# A minibinder on the helical face of a DUF116 protein

The surface covered by the binder lay on a DUF116 domain-containing protein from Methanobacteriales. It was a patch of helices bearing aromatic, aliphatic and small polar side chains, bordered by loops with exposed lysines. All structures and outcomes here were computed, and none was measured.

Target sequence: MMILSPLAETEKKETSINRIGKIEKITLFNNTKPNADIILEEIPKSLKGNIKILRSTKPAGAPATDKKIQEAAQSDLCILALGDCGSCTTWLILDALRLEKTGTPTITICSDKFSKFAKELATAHGAPKLRIVEIKHPIAGLEKQKVIKKTKQTIKDIKKHIR

Starting binder, 68 residues: QEKKLNKEEFVEEFEKVVEEFKKKGLSPRQERILKRLAKAFKEPDEDDDDGDFSMTKDQLKELLKRVL

This is the structural model for those sequences.
């Protein structure tokens, strides 16, 4: 099969996505959507090594401030959560792109209801390789243990990027 | 003090800002983004009061400026 399908419609300028190297420090970037903190706190438990954790928060309906982007750029990886609505997913993807432009690799957690939109948005901004990992929708309204269970189901996908 | 848009105000303001961009001409990239935004903003979420209608006029304009 030698026919390249639809790339001509999606991309004018490609933005390089940073390679994930050795991880000694991670920023957990919480957009304060319900239960986003539970997702972010569970992920480092599955990672080996002596990793320092920085925690950052922002409102879901606004861009991250320049200060918060600069603080997260001190880390070797920034994990962002949660994209589970149209506007919050939009802001989260734009924040991830800002971080990638600083040289900071990112992984963004979006529910499977919004992950296709997130990927299309990243592609339209020249970053088709932006790392977006799905978690099964819904997340809001769930008890903590159910969110932990869904997060553990996502851990394998996250680890594929980190190796 | 900035006032959050209700549903009718959000639709009206969204369409108003979109028309401003159309007057300047939209690239194929911008048209794809706009189509996806419109679809994503129409998706219900389980947290209706917090979702796409929690923005002020200025926040919506800023979002569209950064996205388009």
């Amino acid at each position: 099969m030698m026919i390249l399908s639809p790339l001509a419609e999606t991309e004018k300028k490609e933005t390089s996505i940073n390679r994930i190297g050795k991880i000694e420090k991670i920023t957990l970037f919480n957009n304060t959507k319900p239960n986003a903190d539970i997702i972010l706190e569970e992920i480092p438990k599955s990672l080996k090594g002596n990793i320092k954790i920085l925690r950052s928060t922002k409102p879901a309906g606004a861009p991250a401030t320049d200060k918060k982007i600069q603080e997260a750029a001190q880390s070797d990886l920034c994990i962002l959560a949660l994209g589970d609505c149209g506007s919050c997913t939009t802001w989260l993807i734009l924040d991830a792109l800002r971080l990638e432009k600083t040289g900071t690799p990112t992984i963004t957690i979006c529910s499977d209801k919004f992950s296709k939109f997130a990927k299309e948005l990243a592609t339209a901004h020249g970053a088709p390789k932006l790392r977006i990992v799905e978690i099964k929708h819904p997340i809001a309204g769930l008890e903590k243990q159910k969110v932990i269970k869904k997060t553990k189901q996502t851990i394998k996908d996250i680890k594929k990027h980190i190796r | 003090q900035e006032k959050k848009l209700n549903k009718e105000e959000f639709v009206e303001e969204f369409e108003k800002v979109v028309e401003e961009f159309k007057k300047k001409g939209l690239s194929p990239r911008q048209e794809r983004i706009l189509k996806r935004l419109a679809k994503a903003f129409k998706e219900p979420d389980e947290d209706d009061d917090d979702g796409d209608f929690s923005m002020t006029k200025d926040q919506l304009k800023e979002l569209l400026k950064r996205v388009l």

At the start, the binder's second helix ran across target Phe114, Phe117, Glu120 and Ala124, while its third helix covered target Thr90, Trp91 and Leu94. The loop between these helices reached target Lys33, Ser87 and Lys113. Each candidate was made from the best design so far, the baseline, and compared with it.

## His29, Gly41 and Asp59

With histidine in place of Arg29, glycine in place of Phe41 and aspartate in place of Gln59, the binder ranked far worse. Arg29 had hydrogen-bonded to the backbone of target Ala124, Phe41 had covered target Gly86 and Ser87, and Gln59 had only grazed the surface. The candidate could not be placed reliably. Glycine may have both removed a contact and loosened the second helix, but its effect was not isolated.

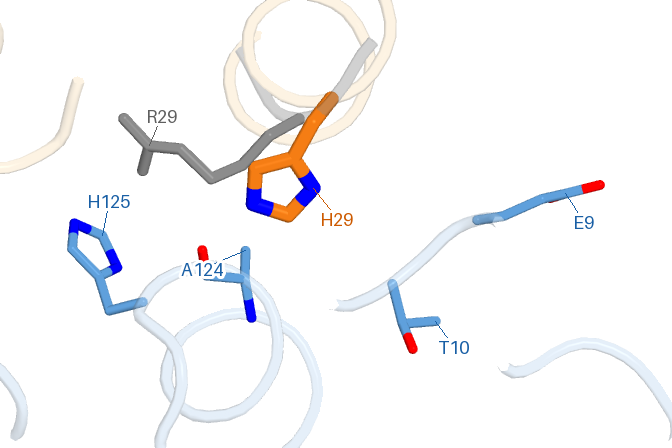
Histidine in place of Arg29, overlaid on the earlier pose near target Glu9, Thr10, Ala124 and His125, with the old side chain gray, the new one orange and target residues blue. In every panel, a dashed line is a polar contact in that particular model; only those that persist from model to model count as bonds in the text.

## Val37 and Ser44

Valine in place of Leu37 and serine in place of Pro44 were predicted to improve binding, and both entered the baseline. Val37 still rested on target Phe117. Where the backbone of Pro44 had bonded to target Lys113, Ser44 hydrogen-bonded to the backbone of target Gly86. The pose shifted, bringing binder Asp52 against target Gly86 and Ser87. Removing proline may have freed the loop to settle there, though valine could have contributed.

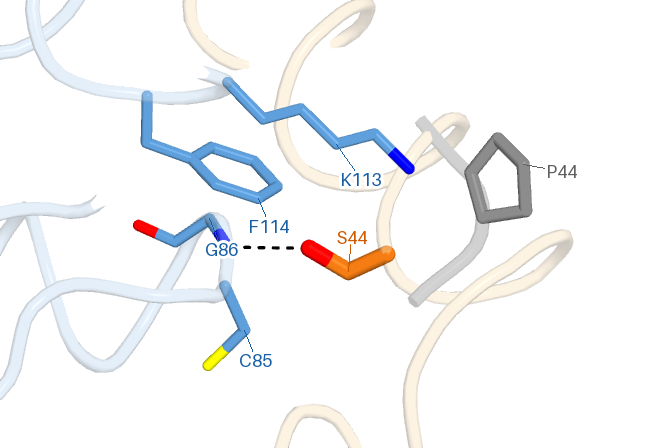
Serine in place of Pro44, with target Cys85, Gly86, Lys113 and Phe114.

## Glu66

Glutamate in place of Arg66, on its own, ranked far lower. The arginine, in the third helix, had leaned on target Trp91 while sitting near the like charge of target Arg98. Reversing the charge might have looked attractive, yet no dependable pose emerged. Simple charge pairing was apparently a poor guide to this position.

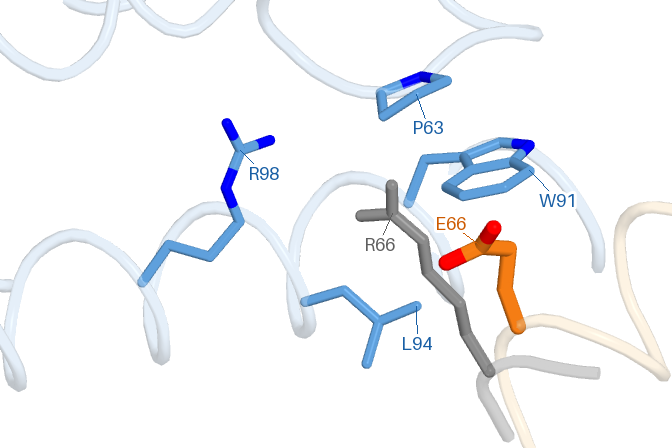
Glutamate in place of Arg66, with target Pro63, Trp91, Leu94 and Arg98.

## Arg59 and Ser63

The candidate with arginine in place of Gln59 and serine in place of Leu63 was predicted to bind far worse. Gln59 had been peripheral, whereas Leu63 had nestled against target Ser87, Thr90 and Trp91. Losing that hydrophobic side chain seemed the likelier cause, but the new pose was too uncertain to interpret.

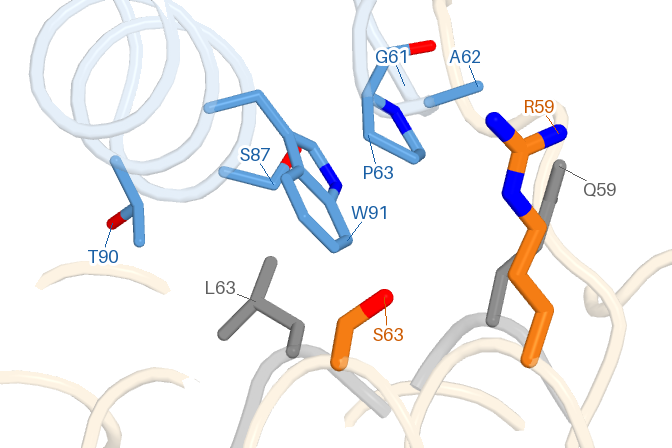
Serine in place of Leu63 and arginine in place of Gln59, overlaid on the earlier pose near target Gly61, Ala62, Pro63, Ser87, Thr90 and Trp91.

## Glu33 and Phe55

Glutamate in place of Ile33, with phenylalanine in place of Met55, also ranked far worse. Ile33 had lain against target Ala124, and Met55 had just brushed target Ser87. Again there was no trustworthy placement. A charge at a nonpolar contact or a rigid ring in the loop could each have been responsible.

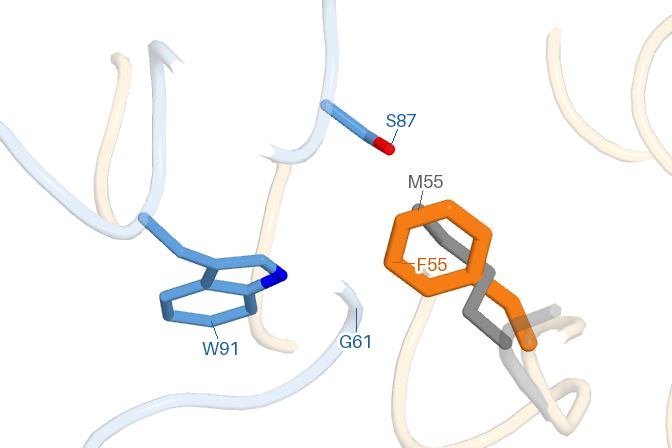
Phenylalanine in place of Met55, overlaid on the earlier pose near target Gly61, Ser87 and Trp91.

## Ala14, Ala23 and Leu36

Alanine in place of both Phe14 and Lys23, with leucine in place of Arg36, ranked higher and became the baseline. The alanine sites, in the first helix, had no lasting target contact before or after. Leu36 gave up arginine's salt bridge to target Glu120 but stayed against that residue and target Phe117, whose ring plausibly suited a nonpolar neighbour. Binder Ile33, Asp48 and Val67 gained contacts with target His125, Lys33 and Leu94, respectively. The credit belonged to the substitutions as a set.

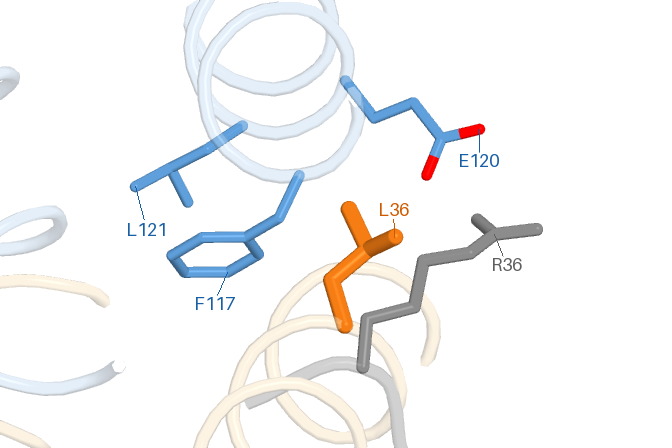
Leucine in place of Arg36, with target Phe117, Glu120 and Leu121.

## Phe63

Phenylalanine in place of Leu63 was predicted to bind better and was carried forward. The ring met the same target residues as leucine had, Ser87, Thr90 and Trp91, and probably filled the space beside the indole more fully. Nearby, binder Val67 gained contact with target Trp91 while losing target Leu121 and a backbone hydrogen bond to target His125.

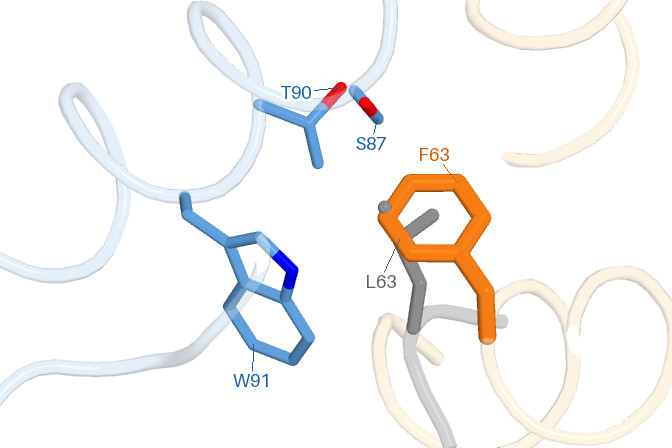
Phenylalanine in place of Leu63, with target Ser87, Thr90 and Trp91.

## Tyr32, Tyr43 and Phe66

Tyrosine in place of both Arg32 and Glu43, plus phenylalanine in place of Arg66, ranked lower. Tyr32 made fuller contact with target Ala124, Tyr43 kept target Lys113 and Phe114, and Phe66 kept target Pro63 and Trp91. Binder Val67 lost touch with target Trp91, but otherwise the contacts did little to explain the decline.

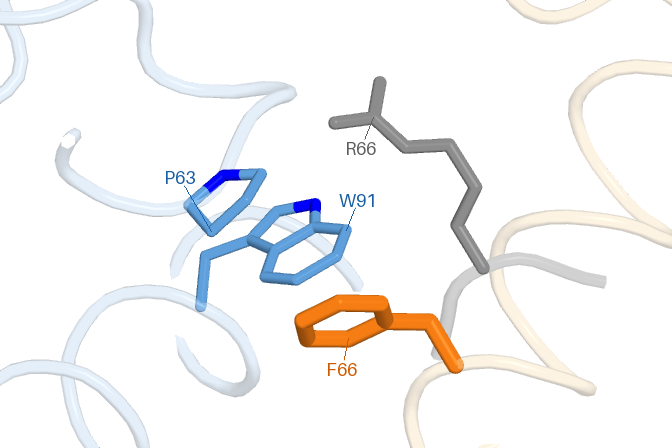
Phenylalanine in place of Arg66, with target Pro63 and Trp91.

## Ala67

Alanine in place of Val67 was expected to hurt binding. Valine's branched side chain had fitted against target Thr90, Trp91 and Leu94, whereas alanine offered only a backbone hydrogen bond to target His125. As a lone substitution, it suggested that this bond could not repay the lost hydrophobic packing.

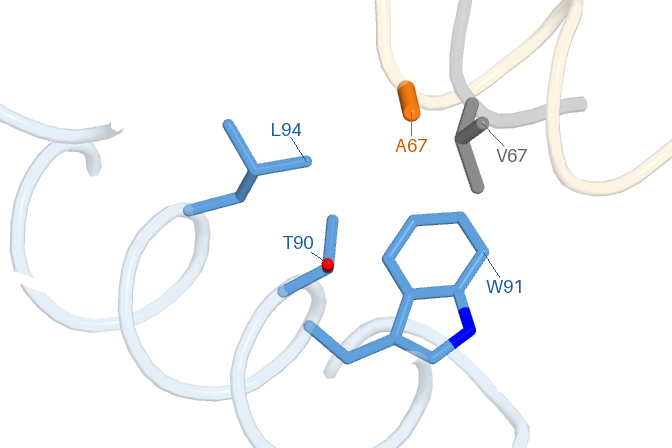
Alanine in place of Val67, with target Thr90, Trp91 and Leu94.

## Leu48 and Glu51

With leucine in place of Asp48 and glutamate in place of Gly51, the candidate ranked far lower. Asp48's salt bridge to target Lys33 disappeared, and neither new side chain engaged the target consistently. The pose moved, separating binder Glu43, Asp45 and Val67 from target Phe114, His137 and Trp91, respectively. The loop may have depended on the salt bridge, on glycine's flexibility, or on both.

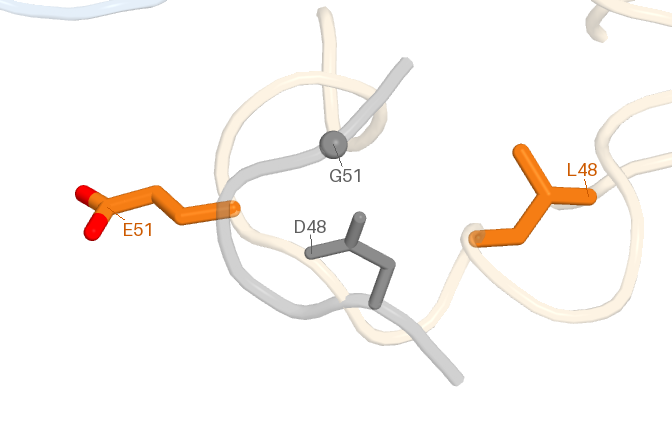
Leucine in place of Asp48 and glutamate in place of Gly51, with the old binder overlaid on the new pose and no target residue near enough to draw.

## Ser1, Pro48 and Leu63

Serine in place of Gln1, proline in place of Asp48 and leucine in place of Phe63 together ranked worse. Binder position 1 stayed out of the interface, and Pro48 forfeited the salt bridge to target Lys33. Leu63 kept the ring's partners, but binder Val67 lost target Trp91. Undoing the earlier gain from phenylalanine probably accounted for part of the drop.

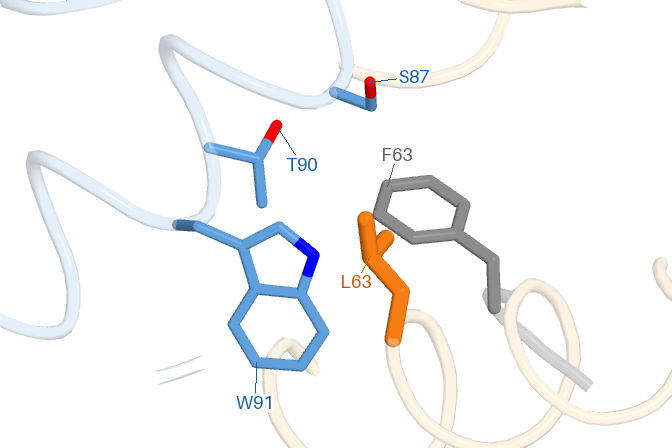
Leucine in place of Phe63, with target Ser87, Thr90 and Trp91.

## Arg62 and Leu63

A candidate carrying arginine in place of Glu62 and leucine in place of Phe63 was predicted to bind worse. Glu62 had made no persistent contact, and Arg62 merely skimmed target Trp91. Binder Val67 traded target Trp91 for Leu121 and His125, reversing the change seen when phenylalanine arrived, which pointed toward leucine as the cause.

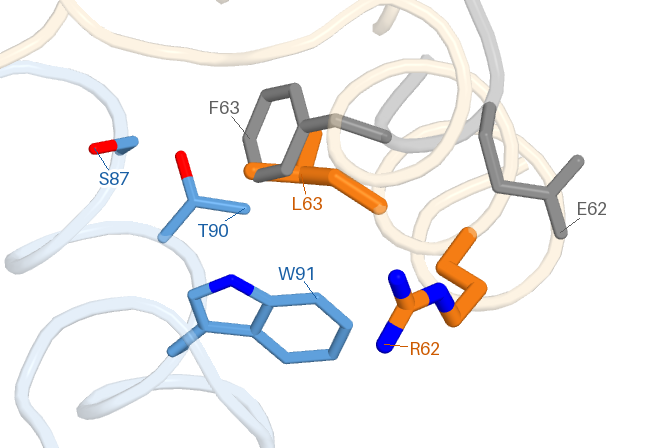
Leucine in place of Phe63 and arginine in place of Glu62, with target Ser87, Thr90 and Trp91.

## Leu63 and Ala67

Leucine in place of Phe63 combined with alanine in place of Val67 ranked far worse. Leu63 still reached target Ser87, Thr90 and Trp91, but Ala67 lost valine's packing. These binder positions were a helical turn apart and shared target Thr90 and Trp91, so shrinking both likely left that patch poorly covered.

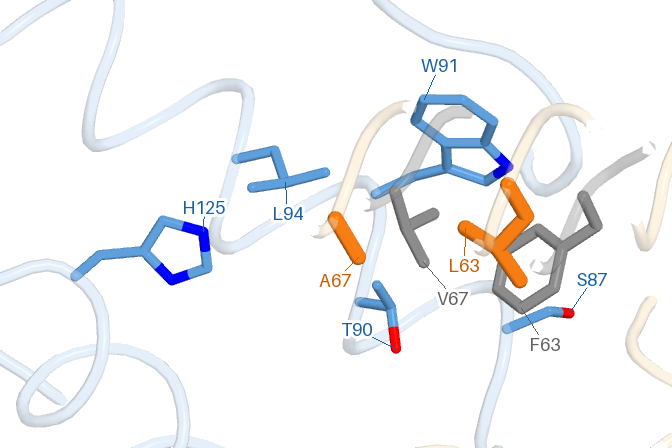
Leucine in place of Phe63 and alanine in place of Val67, with target Ser87, Thr90, Trp91, Leu94 and His125.

## Glu30, Ser49 and Ala67

Glutamate in place of Gln30, serine in place of Asp49 and alanine in place of Val67 were together expected to hurt. Binder positions 30 and 49 had no regular target partner in either form. Ala67 again exchanged packing for a backbone bond to target His125, and the outcome resembled that of alanine alone.

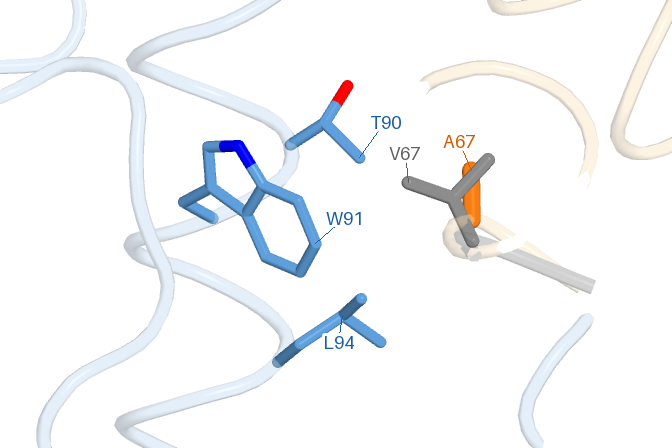
Alanine in place of Val67, beside target Thr90, Trp91 and Leu94.

## Asn40

Asparagine in place of Ala40 ranked far lower. Alanine had sat against target Phe117, and asparagine reached target Phe114 as well. However, binder Glu43 lost its hold on target Lys113 and Phe114, and binder Ser44 lost its bond to target Gly86. A larger, polar side chain seemed to fit badly against these rings, displacing the end of the helix.

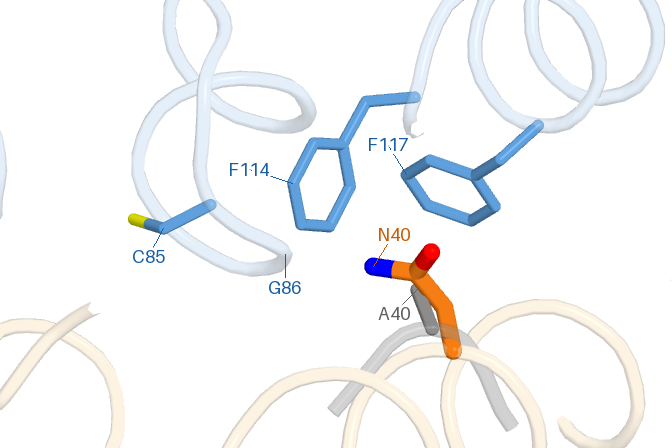
Asparagine in place of Ala40, with target Cys85, Gly86, Phe114 and Phe117.

## Ser50 and Gln66

With serine in place of Asp50 and glutamine in place of Arg66, the candidate was predicted to bind better and became the baseline. Asp50 had hardly reached target Lys33, while Ser50 hydrogen-bonded to it through both backbone and side chain. Gln66 let go of target Pro63 but remained on target Trp91. The new loop bonds offered a plausible explanation, although neither substitution was tested alone.

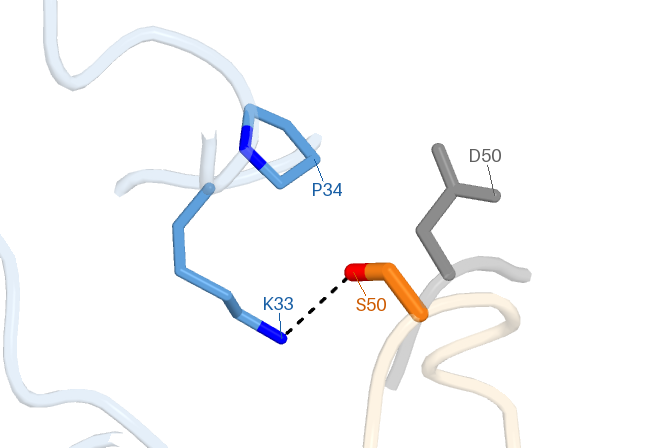
Serine in place of Asp50, with target Lys33 and Pro34.

## Leu63 and Ala67 alongside Ser50 and Gln66

On this baseline, leucine in place of Phe63 and alanine in place of Val67 again ranked far worse. Leu63 kept its target neighbours, but valine's contacts with target Thr90, Trp91 and Leu94 vanished, and binder Ile33 lost target Leu121. New contacts from binder Phe41 and Met55 to target Ser87 evidently did not compensate.

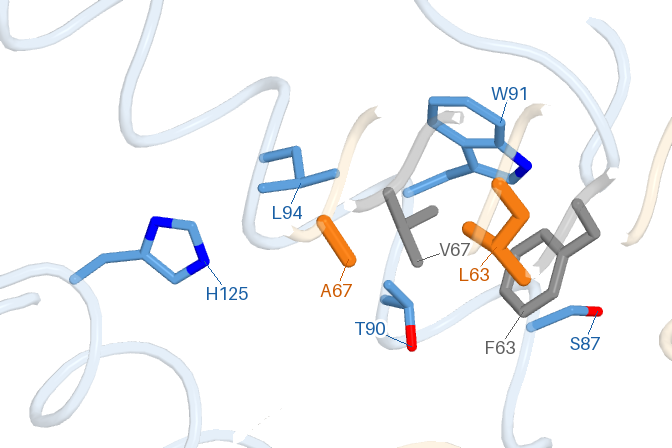
Leucine in place of Phe63 and alanine in place of Val67, beside target Ser87, Thr90, Trp91, Leu94 and His125.

## The final design

The best design overall was the candidate that introduced Ser50 and Gln66, having inherited Ala14, Ala23, Leu36, Val37, Ser44 and Phe63. It ranked far better than the start, and its interface was predicted with confidence.

Final sequence: QEKKLNKEEFVEEAEKVVEEFKAKGLSPRQERILKLVAKAFKESDEDDDSGDFSMTKDQLKEFLKQVL

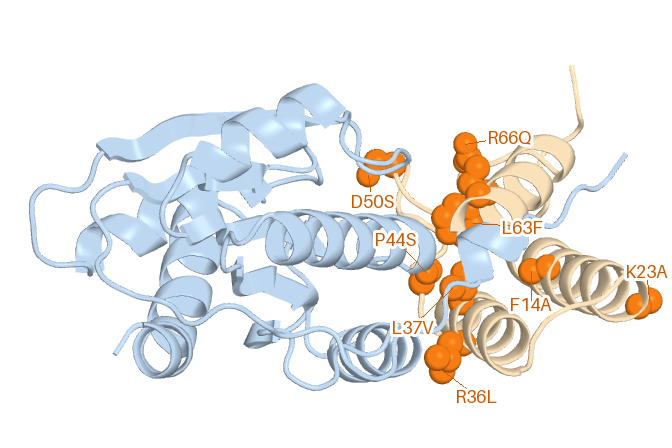
The whole final complex, with the target pale blue, the binder pale orange and side chains that differ from the start as orange spheres.

## What this target wanted from a binder

The predictions most clearly favored hydrophobic cover over target Thr90, Trp91 and Leu94. Single substitutions supported phenylalanine over leucine at binder position 63 and valine over alanine at 67. Beside them, binder position 66 accommodated glutamine or arginine against target Trp91.

Along the second helix, the favored design set aliphatic Leu36, Val37 and a small Ala40 against target Phe117, with Ile33 against target Leu121 and His125 and Phe41 over target Gly86. Its loop was polar: Ser44 and Asp52 bonded to the backbone around target Gly86, Asp45 paired with target Lys113, and Asp48 and Ser50 held target Lys33. Apart from Ala40, these preferences rested on grouped substitutions or modelled contacts alone, and were less certain.

The predictions argued against glutamate at binder position 66, asparagine at 40, and shrinking 63 and 67 together. More tentatively, they disfavored glutamate at 33, glycine at 41, serine at 63 and the loss of aspartate at 48.